The starting design is a helical, 92-residue minibinder against a PTS glucose-glucoside (Glc) family transporter from Mycoplasmopsis columbina.

Target sequence, possibly one domain of the protein: MKAKDKLLIGFYTVITLGLCWVYWKKQTKKKSIEEVKNQELPKYINLDELILLLGGKENIKSINSSLSNLKLEINNRSLVETKKLSELKYVSGIMAGDKKISLVVGDDATVIAKELSKKII

Starting binder: SEGELSDEIHDLQPEIVDYMAMKGLMPEAVMRNASPEFRRRLFRIMMEAHRRMMRLERRLMATDDPEERKRIKREMIEILKELLERLKRLVQ

The two are predicted to dock like this:
Amino acid sequence: MKAKDKLLIGFYTVITLGLCWVYWKKQTKKKSIEEVKNQELPKYINLDELILLLGGKENIKSINSSLSNLKLEINNRSLVETKKLSELKYVSGIMAGDKKISLVVGDDATVIAKELSKKII
Amino acid sequence: SEGELSDEIHDLQPEIVDYMAMKGLMPEAVMRNASPEFRRRLFRIMMEAHRRMMRLERRLMATDDPEERKRIKREMIEILKELLERLKRLVQ
Repeated sequence: MKAKDKLLIGFYTVITLGLCWVYWKKQTKKKSIEEVKNQELPKYINLDELILLLGGKENIKSINSSLSNLKLEINNRSLVETKKLSELKYVSGIMAGDKKISLVVGDDATVIAKELSKKII
Repeated sequence: SEGELSDEIHDLQPEIVDYMAMKGLMPEAVMRNASPEFRRRLFRIMMEAHRRMMRLERRLMATDDPEERKRIKREMIEILKELLERLKRLVQ
């Protein structure tokens, strides 16, 4: 319990308030609204790797996106490789609760959510 | 329960990030478009919230008492709610 909470809160606080800004600055250029509508998944994003780090298909209960976040509900947080997720080039922040995880992915949030949903269904 | 408090914290953090993205408060937008005075005010707001959250994180790591842990997480929720409100006032 204590070790899991330390990882969760530590990554949560640092990534969201401090390191999120640093990682965000390293992200690619913003895309126009037209480009976002028909965006293909960037080739550097490996969805199989992402699924594995989230604990496998069975561990992912729901997938949504927001302006900058890939928002996930999960079954078992202990199966999620949060440190390895934070090391992904396209992930600039991780916010994890007990059953919910959000990844700060920037403008790619919608396309990642769409393509991830296709692979899990 | 303690898990429900953690999920409430998780709901607030992406809400704050999305608000900042929508209002041009993310670092790239602020550096390009905002006055130095606005940037300093924003930075102070963010750093104060960060320091308060860091102190609570250290306390959380130091205790196994379930009731103390819940109290700490409730304080974290209040800090995040306060941060969002301060950001909204800054933008007004």

The binder's first helix lies across the target's strands and neighboring loops, while its other helices meet the target's N-terminal region. All structures and binding outcomes here are computed, not measured. Each mutant alters the incumbent, the best binder so far, and residues are the binder's unless marked as the target's.

## Mutant 1: His10 and Leu25

His10 lies against target Met95 and hydrogen-bonds to target Ile101 and Ser102; Leu25 has no lasting contact. Are aspartate in place of His10 and phenylalanine in place of Leu25 bad news for binding?

Result: Yes, predicted binding suffers. No reliable pose emerges, perhaps because aspartate cannot reproduce histidine's fit against the strands.

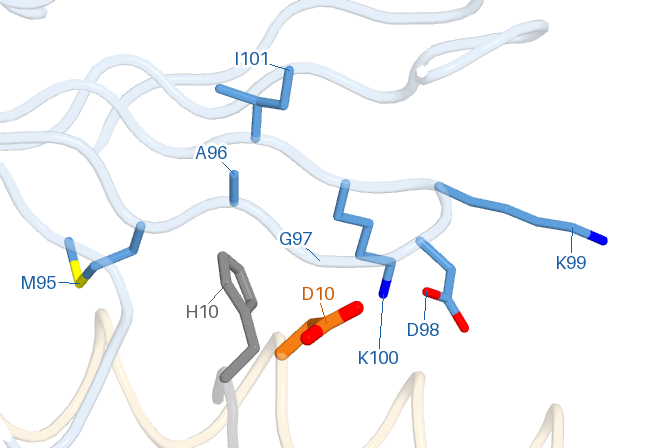
Aspartate (orange) in place of His10 (gray), near target Met95, Lys100 and Ile101 (blue). Each close-up shows one of several predicted models, with close polar atoms joined by dashes; the discussion ignores those that don't recur across predictions.

## Mutant 2: Asp7 and Leu83

Asp7 hydrogen-bonds to the target backbone at Asp98 and Lys99; Leu83 is outside the interface. Would asparagine in place of Asp7 and phenylalanine in place of Leu83 tighten or loosen the grip?

Result: Loosen it, by prediction, leaving the placement uncertain. That target loop may prefer a charged hydrogen-bond acceptor.

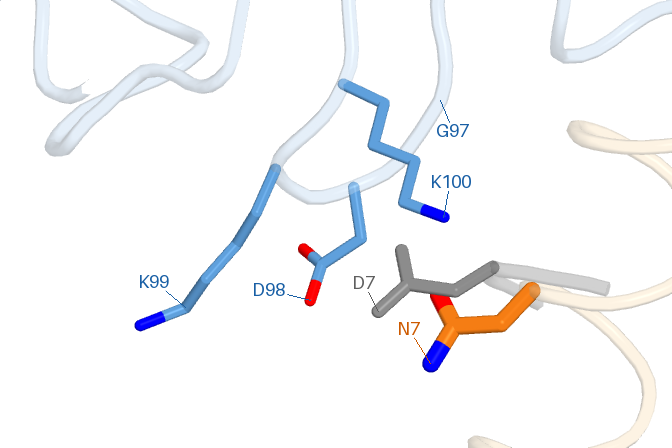
Asparagine in place of Asp7, beside target Asp98, Lys99 and Lys100.

## Mutant 3: His10 and Leu60

His10 sits on the target's strands, and Leu60 touches target Ile9. Do leucine in place of His10 and phenylalanine in place of Leu60 improve affinity?

Result: No, predicted affinity is poorer, with no dependable pose. Leucine's inability to form side-chain hydrogen bonds may contribute.

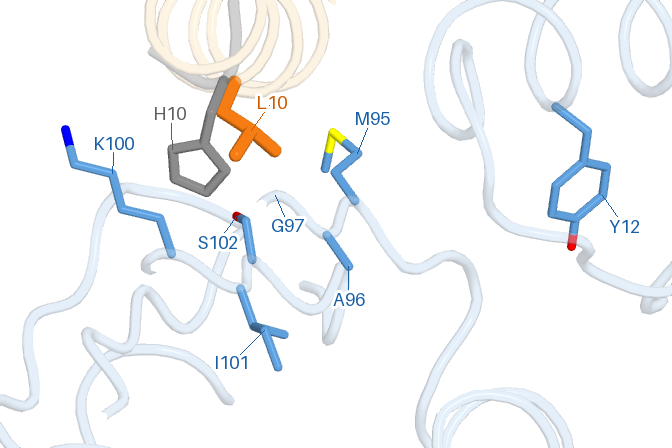
Leucine in place of His10, near target Met95 and Ser102.

## Mutant 4: His10 and Glu57

His10 bonds to target Ser102, while Glu57 rests against target Ile9 and Gly10. Do phenylalanine in place of His10 and isoleucine in place of Glu57 spell trouble?

Result: Yes, computed binding drops, and the pose is unresolved. The His10 replacements suggest that neither polarity nor a ring alone suffices, though each has a companion substitution.

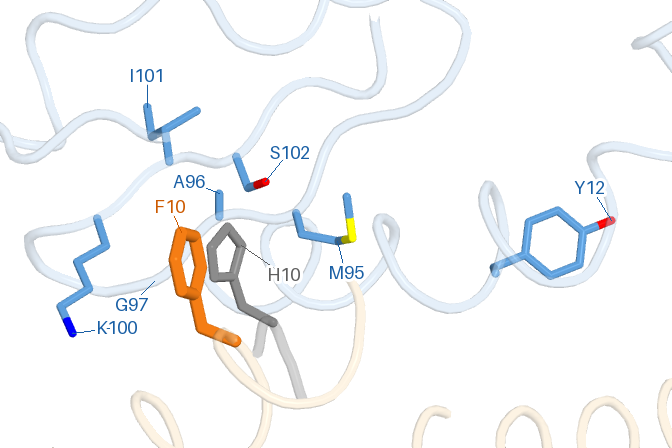
Phenylalanine in place of His10, near target Tyr12, Met95 and Ser102.

## Mutant 5: Ser6 and Arg69

Ser6 touches target Gly97, and Arg69 forms a salt bridge with target Asp5. Would proline in place of Ser6 and phenylalanine in place of Arg69 strengthen or weaken the hold?

Result: Weaken it, in a prediction with no trustworthy pose. Proline may disturb the first helix, and phenylalanine cannot form the salt bridge.

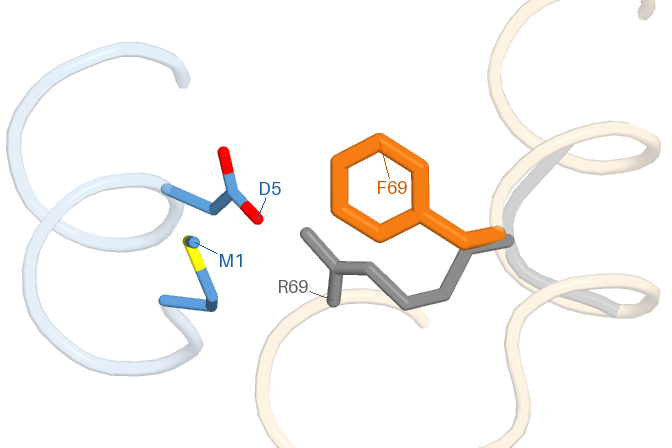
Phenylalanine in place of Arg69, overlaid on the earlier pose near target Met1 and Asp5.

## Mutant 6: Gln13 and Glu57

Gln13 contacts target Tyr12 and Met95; Glu57 contacts target Ile9 and Gly10. Do arginine in place of Gln13 and aspartate in place of Glu57 raise affinity?

Result: No, predicted affinity is about equal, so the incumbent stays. In a shifted pose, Arg13 meets target Leu17 and Met95, while Asp57 disengages. New packing of Met46 on target Ile15 and His50 on target Val14 may compensate.

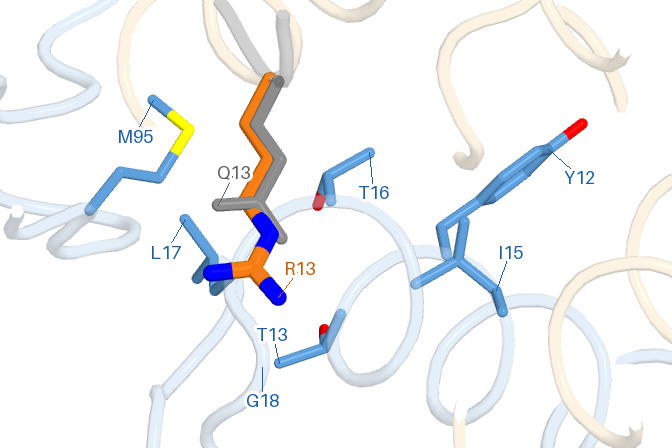
Arginine in place of Gln13, near target Tyr12, Leu17 and Met95.

## Mutant 7: Ala29 and Met47

Neither Ala29, in the second helix, nor Met47, in the third, consistently touches the target. Are glutamate in place of Ala29 and arginine in place of Met47 bad news?

Result: No, very good news: predicted binding rises sharply, and this becomes the incumbent. The pose shifts, but neither new side chain engages steadily, so contacts do not explain the gain.

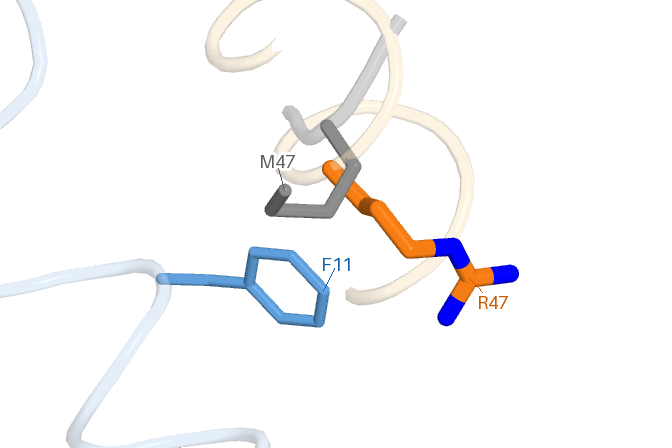
Arginine in place of Met47, with target Phe11.

## Mutant 8: Arg32 and His50

Arg32 has no regular target partner, and His50 now grazes target Phe11. Would lysine in place of Arg32 and asparagine in place of His50 tighten or loosen the grip?

Result: The modelled grip loosens. Asn50 meets target Val14 and bonds to target Ile15's backbone, and Glu29 pairs with target Lys30. However, His10 trades packing on target Lys100 and Ile101 for contacts with target Ala96 and Gly97, possibly a costly exchange.

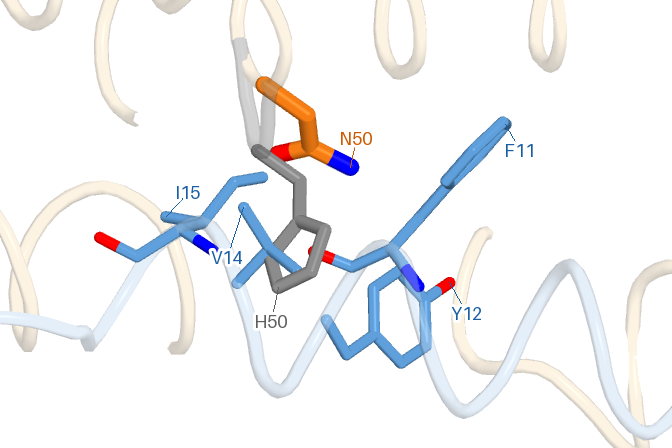
Asparagine in place of His50, near target Phe11, Val14 and Ile15.

## Mutant 9: Met22 and Phe43

Met22 brushes target Leu67; Phe43 lacks a stable contact. Do glutamine in place of Met22 and leucine in place of Phe43 give better affinity?

Result: No, expected affinity is far poorer. The binder shifts, gaining contacts with target Met95 and Leu17, while Ser6 and Asp7 lose packing on target Gly97 and Asp98. Altered packing within the binder could be responsible.

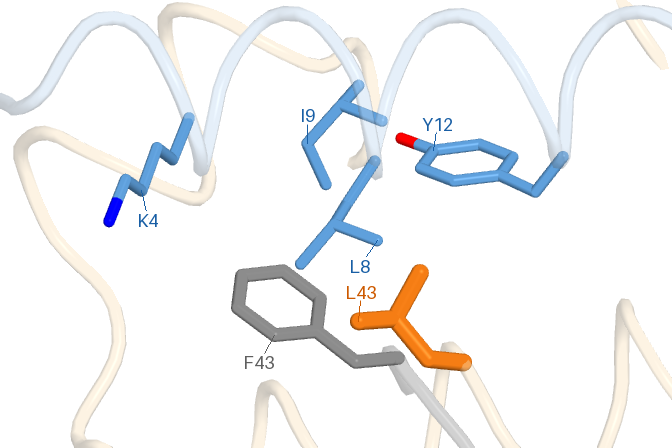
Leucine in place of Phe43, with target Leu8 and Tyr12.

## Mutant 10: Arg47 and Leu56

Neither of these third-helix residues steadily contacts the target. Do methionine in place of Arg47 and alanine in place of Leu56 hurt binding?

Result: Yes, predicted binding suffers. The pose moves, with both positions still unengaged. Arg47 may help indirectly, but trimming Leu56 could equally explain the loss.

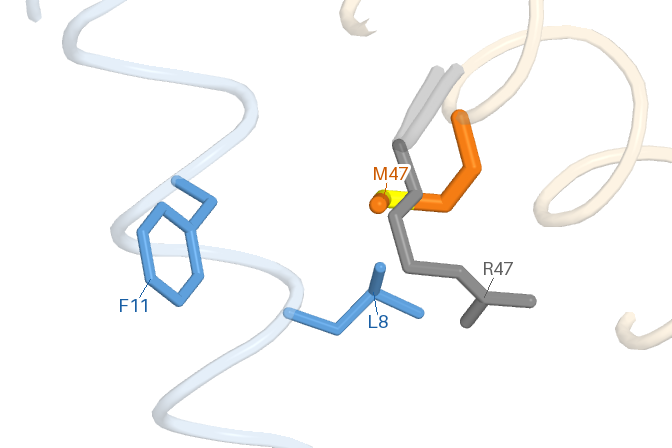
Methionine in place of Arg47, with target Leu8 and Phe11.

## Mutant 11: Asp7 and Met22

Asp7 bonds to the target backbone from Asp98 to Lys100, and Met22 skims target Leu67. Would asparagine in place of Asp7 and lysine in place of Met22 firm up or slacken the hold?

Result: The predicted hold slackens greatly, without a credible pose. This again suggests that Asp7's carboxylate matters, despite the like charge of target Asp98, though Lys22 may share the blame.

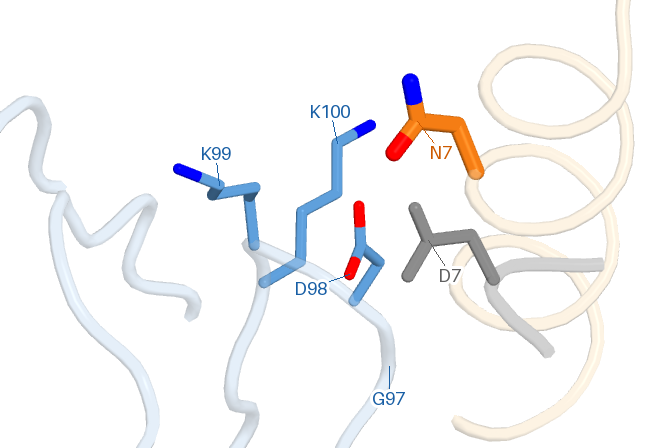
Asparagine in place of Asp7, beside target Gly97 through Lys100.

## Mutant 12: Asp18 and Met46

Asp18 hydrogen-bonds to target Ser66, Ser68 and Asn69; Met46 leans on target Ile15. Does leucine in place of both Asp18 and Met46 beat the incumbent's affinity?

Result: No, computed affinity is much poorer, and no convincing pose appears. Losing Asp18's hydrogen bonds is a plausible cause.

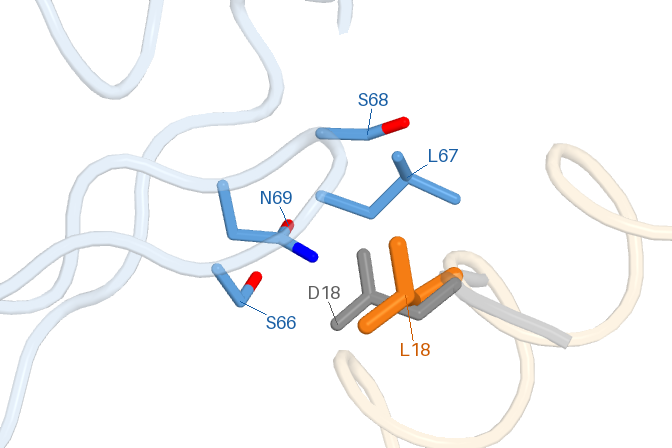
Leucine in place of Asp18, overlaid on the earlier pose beside target Ser66 through Asn69.

## Mutant 13: Asp18 and His50

Asp18 holds the target's Ser66 loop, while His50 lightly touches target Phe11. Are arginine in place of Asp18 and valine in place of His50 bad news?

Result: Yes, predicted binding suffers badly, and the placement is unclear. Like leucine, arginine probably cannot stand in for a compact hydrogen-bond acceptor.

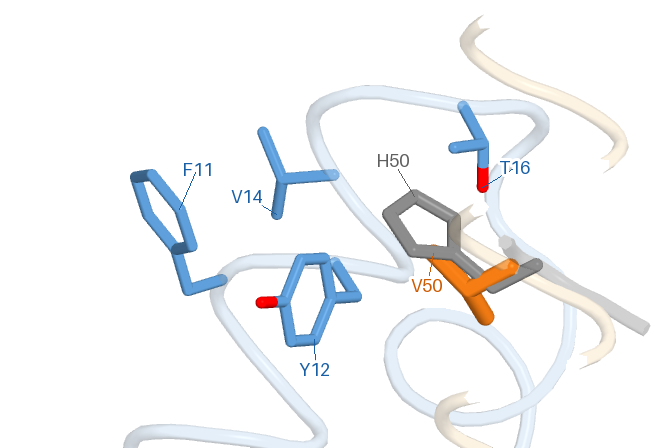
Valine in place of His50, near target Phe11 and Val14.

## Mutant 14: Met22 and Leu25

Met22 just reaches target Leu67; Leu25, in the following loop, has no steady partner. Would phenylalanine in place of Met22 and glutamate in place of Leu25 tighten or loosen the grip?

Result: The computed grip loosens considerably. The binder shifts, bringing Val17 onto target Met95, and neither new residue makes lasting contact. Every Met22 replacement accompanies a large loss, hinting at a structural role the contacts do not reveal.

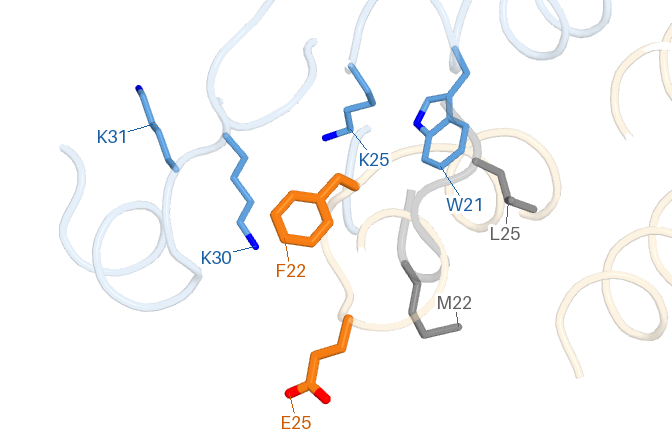
Phenylalanine in place of Met22 and glutamate in place of Leu25, with the old binder overlaid on the new pose near target Trp21 and Lys25.

## Mutant 15: Pro14 and Glu57

Pro14 nestles against target Asn69, Met95 and Ser102; Glu57 grazes target Gly18 and Leu19. Do glutamine in place of Pro14 and serine in place of Glu57 improve affinity?

Result: No, predicted affinity is poorer. In the shifted pose, Gln14 touches target Lys71 and bonds to target Ser102, while Ser57 sits free. His10 loses its packing and backbone bond there at target Ser102, suggesting competition from glutamine.

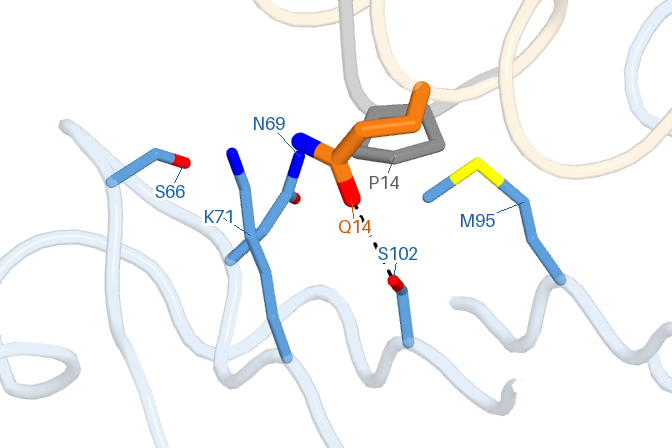
Glutamine in place of Pro14, near target Lys71 and Ser102.

## Mutant 16: Pro14 and Val91

Pro14 rests on the target's strands, with a backbone bond to target Asn69; Val91 is outside the interface. Do valine in place of Pro14 and alanine in place of Val91 harm binding?

Result: No, predicted binding rises, making this the incumbent. The pose adjusts, with Val14 against target Lys71 and Met95, Val17 on target Met95, Ala21 on target Leu67 and Glu28 on target Gln27. Valine may ease proline's strain on the helix while staying compact and nonpolar, unlike glutamine, though Ala91 could also contribute.

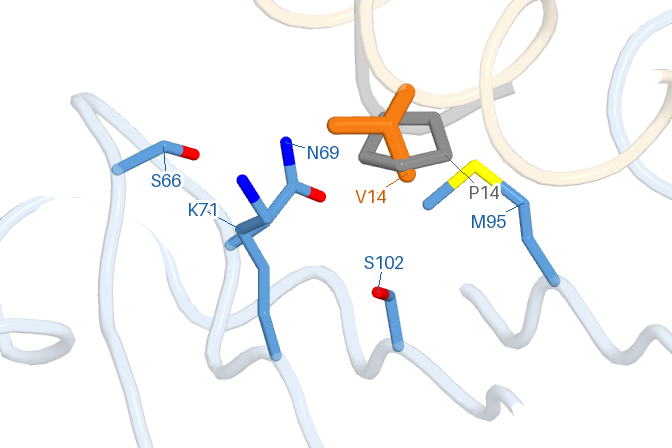
Valine in place of Pro14, near target Lys71 and Met95.

## Mutant 17: Leu25 and Leu42

Neither leucine keeps a contact with the target. Would lysine in place of Leu25 and glutamine in place of Leu42 tighten or loosen the grip?

Result: Likely neither: predicted binding is about level, and the incumbent stays. In a different pose, Lys25 touches target Leu67 and forms a salt bridge with target Asp107, which may only repay the cost of shedding water.

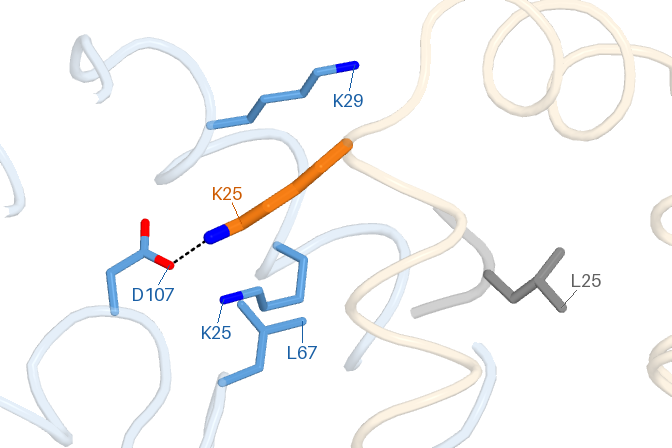
Lysine in place of Leu25, with the old binder overlaid on the new pose near target Leu67 and Asp107.

## What this target wants

The best design is mutant 16, predicted to bind far better than the start. It carries Glu29 and Arg47 forward and adds Val14 and Ala91.

Final binder: SEGELSDEIHDLQVEIVDYMAMKGLMPEEVMRNASPEFRRRLFRIMREAHRRMMRLERRLMATDDPEERKRIKREMIEILKELLERLKRLAQ

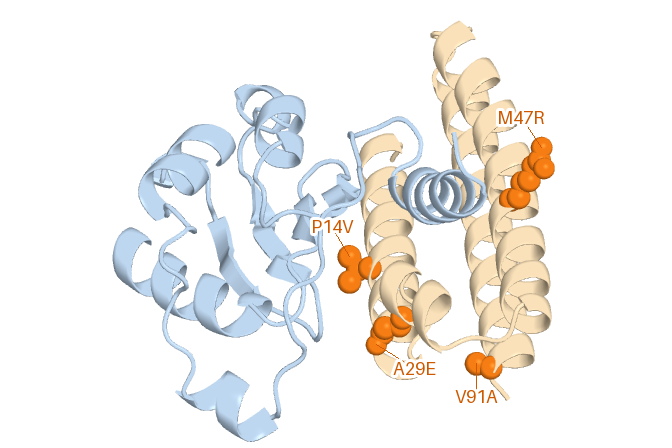
The final complex, with the target pale blue, the binder pale orange and the substituted side chains as orange spheres.

The predictions favor a first helix with precise polar anchors: Asp7 against the target backbone at Asp98 to Lys100, His10 on target Met95 and Ser102, and Asp18 bonded to target Ser66, Ser68 and Asn69. Asp11 adds a salt bridge to target Lys100. Compact nonpolar residues fill the gaps, with Val14 and Val17 on target Met95 and Ala21 on target Leu67. Elsewhere, Pro27, Met31, Phe43, Met46, His50, Met53 and Met54 cover the target's greasy N-terminal region.

The predictions also favor keeping Met22 and the Glu29 and Arg47 combination, for reasons direct contacts leave open. They argue against replacing the polar anchors, placing proline at position 6 or putting a long polar side chain at position 14. Because the substitutions come in pairs, each single-position preference remains an inference.